The starting design is a nanobody set against a nuclear transport factor 2 family protein from Rhodobacterales.

Target sequence: MTHPLPAPIAGYIEEDNAGGDTARWFAEDAEVRDEGSTHEGREAIATWKRAAHAAYDYRSAVTGVEPGAAEGQLIVTCHVTGSFPGGEVMLRYRFTLDDGLIARLEIAP

Starting nanobody: QVQLVESGGGLVQAGGSLRLSCAASGSILSTNPTGWYRQAPGKQRELVAAIIIYNTKVYADSVKGRFTLSRDNAKNTVYLQMNSLKPEDTAVYYCNVYDGRNYWGQGTQVTVSS

Structure prediction before any mutation:
């Protein structure tokens, strides 16, 4: 591994791939943003992840890690494969960490 | 029972534009992978554009920059704005949603004349 992941990010990705509850890796008031929605707080984030697992059969593999523009940010590039048109996509997960937890996750290609 | 209804096809001259619509009952277009495929005579059905996981939009290379996919969740409708149309875009266009299996609309014909 040339790009070690902080524990909350590694834990999130591992739990997500296992189809499990990812909310524990987020701050209580964390935010997840994708290209069409914003989810605020652990309850909304848990609901978002349950919906994703229900609708898609997918797996994320880390292919790169680089620092983000702000302190505490990492950009994790993932090869996502799954049960959707095209079967695969490269996505950038921009994590903002605060006090050992994920404060914000922004997902885009 | 998933029911998809396409509309907006027609005859247009090269360089023109069309906007396709796909409506469904319920919220399936907002919660599941959805998009547009097309099939020209003698060719295999091919992906044109789709909204996939995390609202990510993907496009076939042949339509990038010319076609724009959008979704109106309040109307449970997806749209395909097709600009700078070419004769090779001539095909039957199908709306698709995946929910354990593929569901297809009846198709709408797009014909681009030179």
């Amino acid at each position: 591994m040339t790009h070690p992941l902080p524990a909350p990010i590694a834990g999130y990705i591992e739990e997500d791939n296992a189809g499990g509850d990812t909310a524990r890796w987020f701050a209580e008031d964390a935010e997840v943003r994708d290209e069409g929605s914003t989810h605020e707080g652990r309850e909304a984030i848990a609901t978002w992840k349950r919906a994703a697992h229900a609708a898609y059969d997918y797996r994320s593999a880390v292919t790169g890690v680089e620092p983000g523009a702000a302190e505490g940010q990492l950009i994790v590039t993932c090869h996502v494969t799954g049960s959707f048109p095209g079967g695969e996509v490269m996505l950038r997960y921009r994590f903002t960490l605060d006090d050992g937890l994920i404060a914000r996750l922004e997902i885009a290609p | 029972q998933v029911q998809l209804v396409e509309s907006g096809g027609g005859l247009v001259q090269a360089g023109g534009s069309l906007r396709l619509s796909c409506a469904a009952s319920g919220s399936i277009l907002s919660t599941n992978p959805t998009g547009w495929y097309r099939q020209a005579p003698g060719k295999q059905r091919e992906l044109v554009a789709a909204i996939i996981i995390y609202n990510t939009k993907v496009y076939a290379d042949s339509v990038k920059g010319r076609f724009t996919l959008s979704r109106d969740n309040a109307k449970n409708t997806v749209y395909l704005q097709m600009n700078s149309l070419k004769p090779e875009d001539t095909a039957v266009y199908y709306c698709n949603v995946y929910d354990g299996r593929n569901y297809w609309g009846q198709g709408t014909q797009v014909t681009v004349s030179s």

Residues are numbered sequentially along each chain, not by an antibody scheme. All structures and binding effects here are computed estimates that only experiments could confirm.

The binder meets the target mostly through CDR2. Its Y54 lies against target W48, L91 and I107 and hydrogen-bonds to target K49. Binder I52 and I53 between them cover target Y56, Y58, F84, P85 and V89. Binder N55 hydrogen-bonds to target D34, and binder T56 rests on target L91 and P109. Binder P33 in CDR1, L47 in the framework and A50 in CDR2 gather around target P85. Each step swaps binder residues in the incumbent, the best design so far.

Problem: Would Y54H/N55R change predicted binding compared with the starting design?

Solution: Yes, it is far weaker, and the variant has no reliable placement. Histidine offers less surface than tyrosine to the greasy patch around target W48. Arginine could in principle pair with target D34, but is much longer than the asparagine bonded there. Either swap may be responsible.

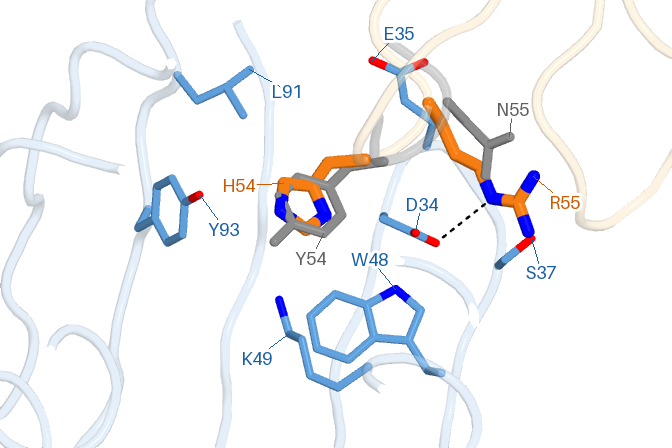
Y54H/N55R near target D34, W48, K49 and L91, with old side chains gray, new ones orange and target residues blue. In every panel, a dashed line is a polar contact in that particular model; the text follows the consensus of the predictions, so the two can differ.

Problem: True or false: T31S/N32D/N55L/K57S changes predicted binding very little.

Solution: False; it deteriorates sharply, leaving the pose uncertain. Binder T31, N32 and K57 have little or no target contact to lose. Suspicion falls on leucine at 55, which cannot keep the hydrogen bond to target D34, though N32D and K57S also make the binder more negative near an acidic loop.

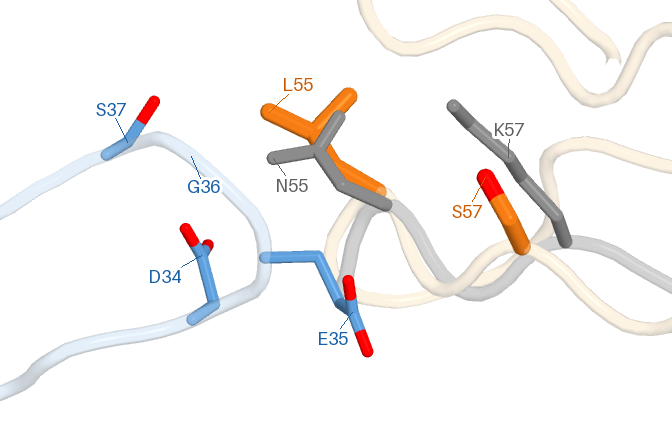
N55L and K57S beside target D34, E35 and G36.

Problem: How does N32E/P33S/I52V/Y54P fare in the prediction?

Solution: Far worse, with no dependable binding mode. Proline at 54 removes the aromatic ring and its hydroxyl and constrains the CDR2 backbone. Valine at 52 has less reach toward target F84, P85 and V89. These losses could mask whatever the CDR1 swaps do.

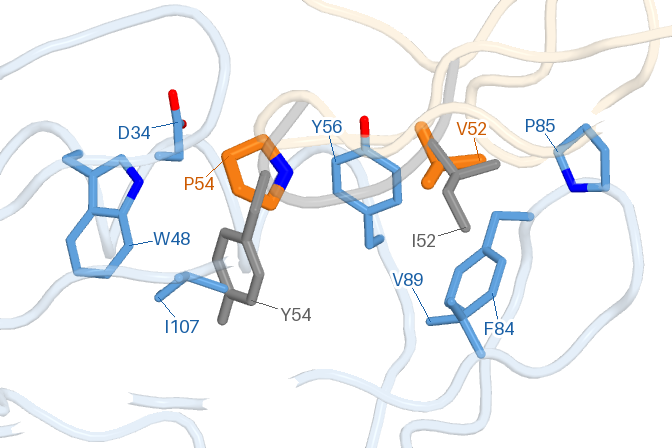
Y54P and I52V, laid onto the earlier pose, near target W48, F84, P85 and V89.

Problem: Is I52R/I53L/Y54K/Y98K predicted to help or harm binding?

Solution: It harms it greatly, and no convincing complex forms. Binder positions 52 and 54 face largely nonpolar surfaces, where charges are probably costly to bury, and lysine at 54 would also approach target K49. The milder I53L and the CDR3 swap Y98K cannot be judged separately.

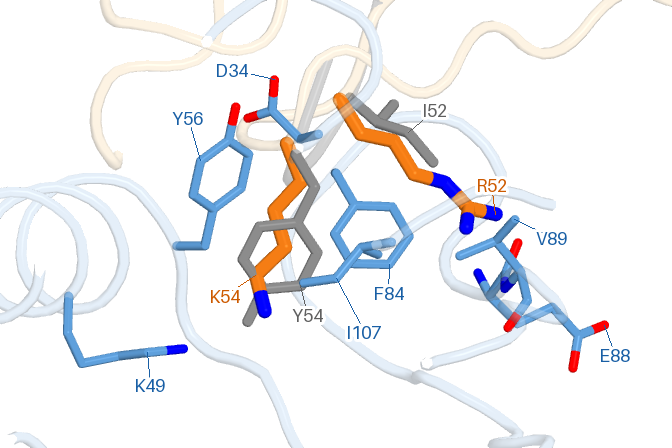
Y54K and I52R, laid onto the earlier pose, near target K49, F84, V89 and I107.

Problem: Will the modelled target be bound less tightly after N32F/N55S?

Solution: No, about equally tightly, so the incumbent stays. Binder position 32 has no steady contact before or after. Serine at 55 gives up the hydrogen bond to target D34 and sits against target E35, while binder Y54 gains a backbone-to-backbone hydrogen bond with E35. This looks like an even trade, so losing the D34 bond is unlikely to explain the second step alone.

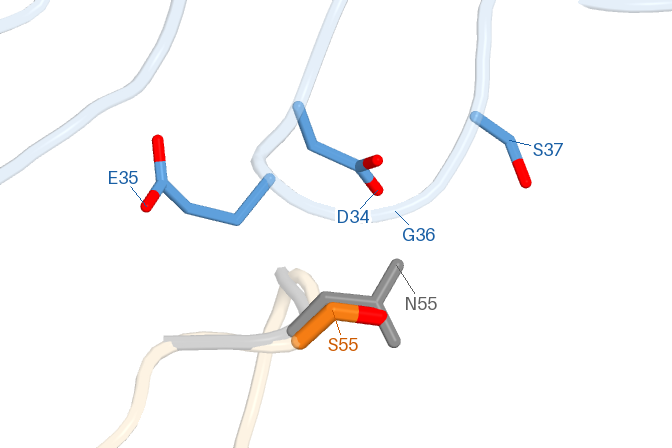
N55S beside target D34, E35 and G36.

Problem: Would N32S/P33A/I53K/K57Y make any difference to predicted binding?

Solution: Yes, it becomes much weaker, with no settled pose. The likeliest cause is lysine at 53, a charge where isoleucine meets the rings of target Y56, Y58 and F84. The other swaps may contribute.

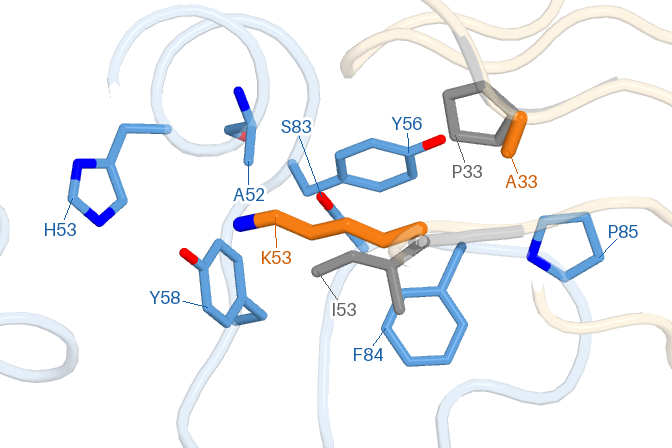
I53K and P33A, laid onto the earlier pose, near target Y56, Y58, F84 and P85.

Problem: True or false: N55A/T56V/V58I/Y98L leaves predicted binding much as it is.

Solution: False; it improves, and this variant becomes the incumbent. Alanine at 55, like serine, leaves target D34 for E35, and the backbone bond between binder Y54 and target E35 appears again. Valine at 56 replaces threonine's hydroxyl with a methyl, touching target L91 and E35 instead of L91 and P109. Binder I58 brushes target P85 and G86 as well as V89, and binder L98 sits more firmly against target S83 than tyrosine does. Since the backbone bond brings no net gain with N32F/N55S, added nonpolar contact may matter, but no single swap can be credited.

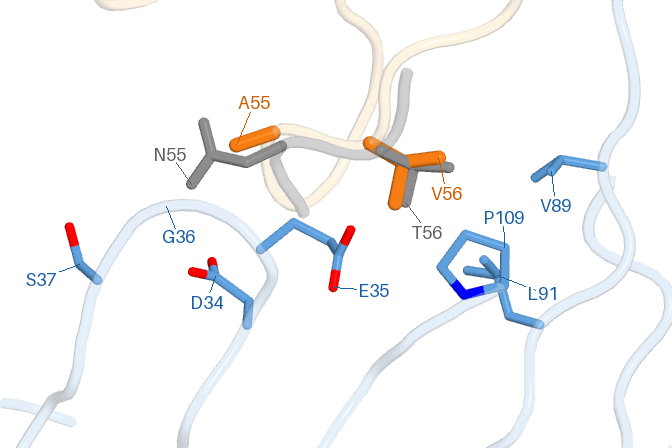
T56V and N55A near target D34, E35, L91 and P109.

Problem: How does P33I/I58V compare with the new incumbent in predicted binding?

Solution: It fares about equally and is not kept. Binder P33 lies against target Y56, F84 and P85, whereas isoleucine finds no steady partner. Valine at 58 loses only a light touch on target G86. The contacts do not explain why leaving those rings costs so little.

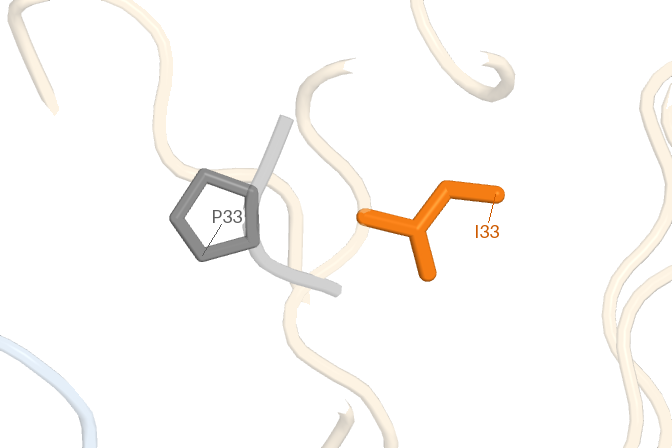
P33I, with the old binder laid onto the new pose and no target residue near enough to draw.

Problem: Does N32F/Y54M/A55H/V56Q help or harm modelled binding?

Solution: It harms it severely, and the binder cannot be placed with confidence. Methionine at 54 is hydrophobic but lacks tyrosine's flat ring and the hydroxyl to bond with target K49. Histidine may crowd target E35, and glutamine brings a polar group to target L91. N32F, tolerated earlier, is a less likely cause.

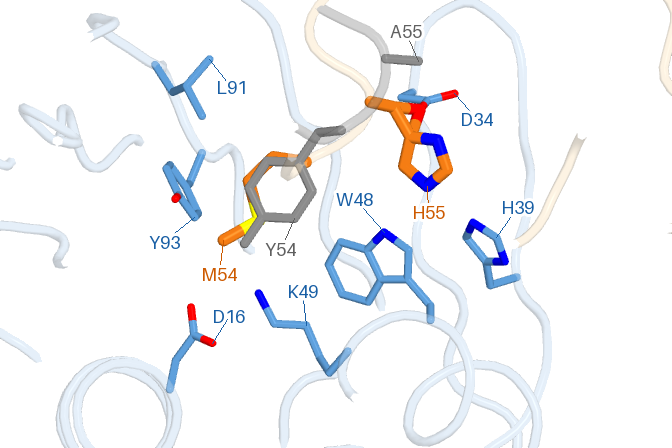
Y54M and A55H near target D34, W48, K49 and L91.

Problem: Is the target expected to be bound less tightly after Y54R/I58L?

Solution: Yes, far less tightly, in no well-defined pose. Binder position 58 makes only glancing contacts, so Y54R is the stronger suspect. It puts a positive charge beside target K49 and removes the ring lying against target W48, L91 and I107.

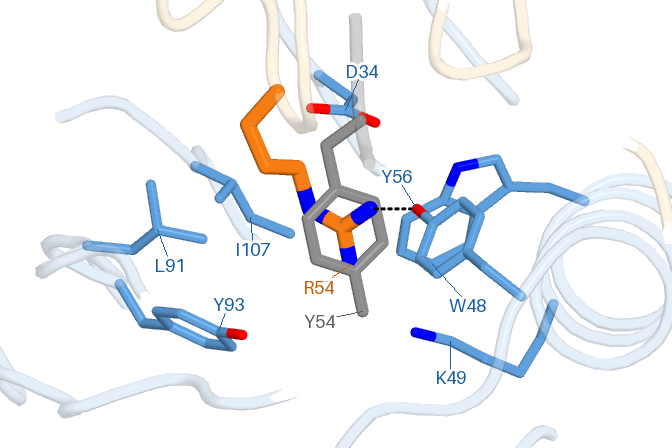
Y54R near target W48, K49, L91 and I107.

Problem: Would P33S/I53L alter predicted binding relative to the incumbent?

Solution: Yes, it is stronger, and both swaps are carried forward. Serine at 33 keeps contact with target P85 and makes a backbone hydrogen bond to target Y56, plausibly because it has the backbone NH that proline lacks. Leucine at 53 meets the same three target rings as isoleucine, and binder Y54 gains a hydrogen bond to target Y58. Both swaps appear earlier in losing combinations, which shows how companions can hide a useful change.

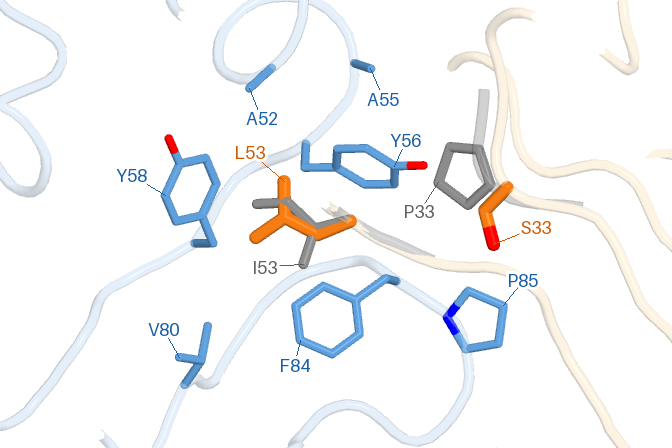
I53L and P33S near target Y56, Y58, F84 and P85.

Problem: True or false: I52S/L98F has little effect on predicted binding.

Solution: False; it deteriorates greatly, and the pose becomes unreliable. Small, polar serine probably leaves a gap where binder I52 meets target F84, P85 and V89. Binder L98 only grazes target S83, F84 and P85, though a ring there might also disturb the fit.

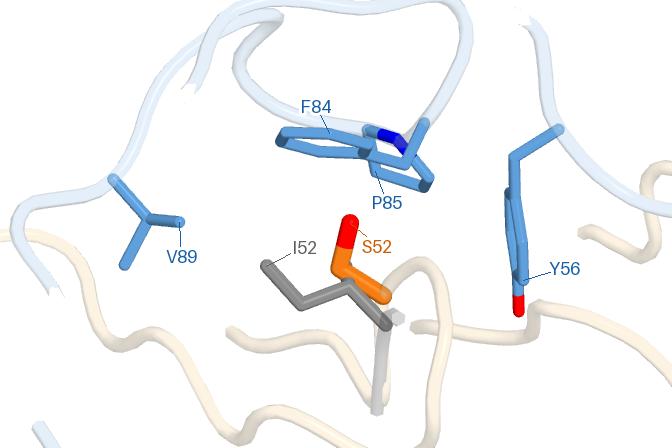
I52S, laid onto the earlier pose, near target F84, P85 and V89.

Problem: How does T31V/S33G/A50M/I52L fare against the modelled target?

Solution: Much worse, with no trustworthy placement. Methionine may overfill the space between binder A50 and target P85, leucine changes the branching at 52, and glycine may loosen CDR1 where it bonds to target Y56. These possibilities remain unseparated.

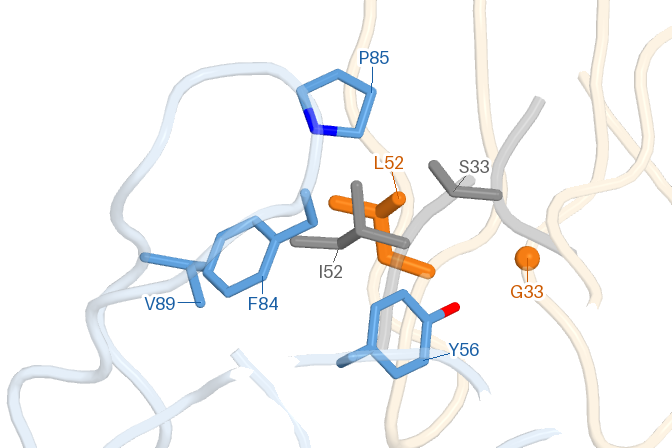
I52L and S33G near target Y56, F84, P85 and V89.

Problem: Is L53I/A55D/V56I/I58K expected to help or harm binding?

Solution: It harms it badly, and the complex is left undefined. Aspartate at 55 would bring a negative charge beside target D34 and E35, a plausible repulsion. The variant also reverts 53, adds bulk near target L91 and P109, and puts a charge at 58 near target V89.

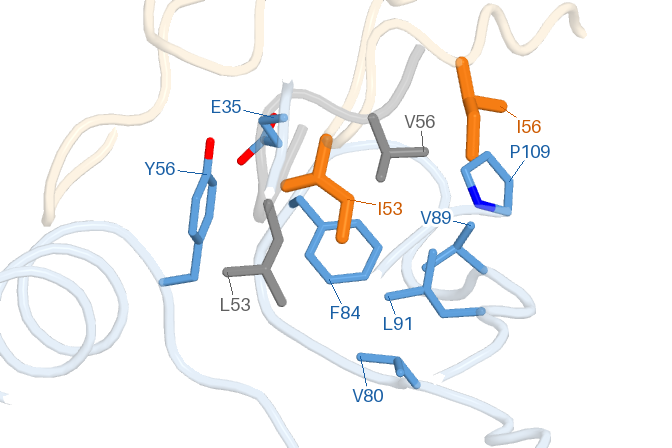
L53I and V56I near target Y56, F84, L91 and P109.

Problem: Will the prediction show the target bound less tightly after S33P/L53I/I58K/L98Y?

Solution: Yes, far less tightly, although the binder still finds a pose. Proline at 33 touches target Y56 but loses the hydrogen bond to it and the contact with target P85. Binder I53 and Y98 meet their earlier partners, and binder Y54 loses its bond to target Y58. New hydrogen bonds, from binder K58 to the backbone of target E88 and a backbone bond from binder I52 to target Y56, evidently do not compensate. Three swaps undo earlier changes, so lysine cannot take the blame alone.

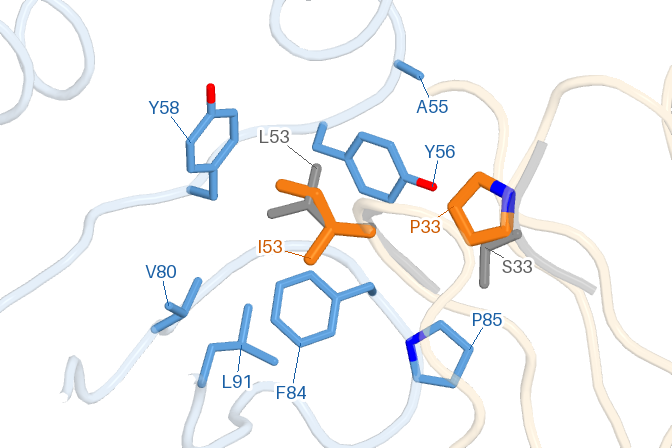
L53I and S33P near target Y56, Y58, F84 and P85.

Problem: Would S33T/Y54H/A55H/V56Y shift predicted binding from the incumbent's?

Solution: Yes, it is far weaker, with no credible pose. Histidine is unlikely to span target K49 and Y58 as binder Y54 does. Larger side chains at 55 and 56 may also crowd target E35, L91 and P109.

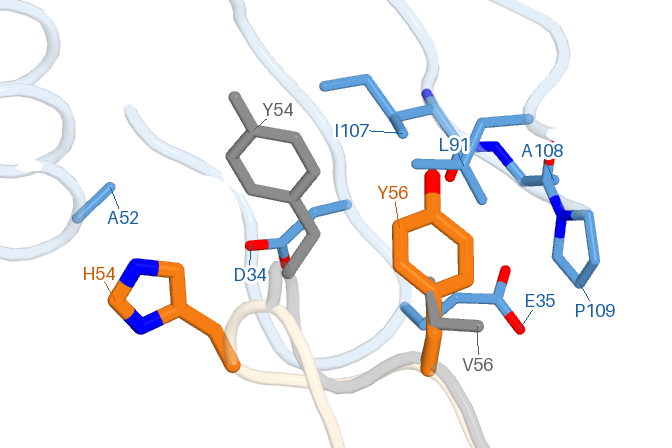
Y54H and V56Y, laid onto the earlier pose, near target D34, E35, L91 and P109.

The best design overall carries P33S/I53L/N55A/T56V/V58I/Y98L. It has a confidently modelled interface and is predicted to bind far better than the start.

Final nanobody: QVQLVESGGGLVQAGGSLRLSCAASGSILSTNSTGWYRQAPGKQRELVAAIILYAVKIYADSVKGRFTLSRDNAKNTVYLQMNSLKPEDTAVYYCNVLDGRNYWGQGTQVTVSS

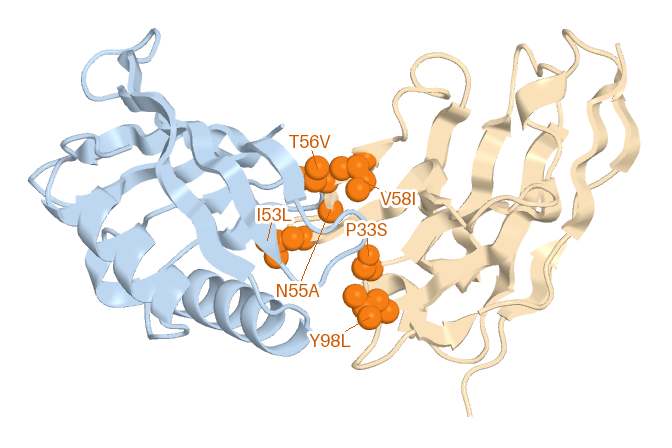
The whole final complex, with the target pale blue, the binder pale orange and the changed side chains as orange spheres.

Against this target, the predictions favor a largely hydrophobic CDR2 centred on binder Y54, which lies against target W48, L91 and I107 and hydrogen-bonds to target K49, Y58 and the E35 backbone. They favor isoleucine at 52 for target F84, P85 and V89, and leucine at 53, paired with serine at 33, around target Y56. A small, neutral residue suits 55, while valine at 56 covers target L91 and P109. Binder L47 and A50 flank target P85, with I58 and L98 at the rim. The predictions argue against charges at 52 to 54, bulk or negative charge at 55, and large side chains at 56. Above all, they favor keeping binder I52 and Y54: every variant replacing either fares far worse, although neither is ever changed alone.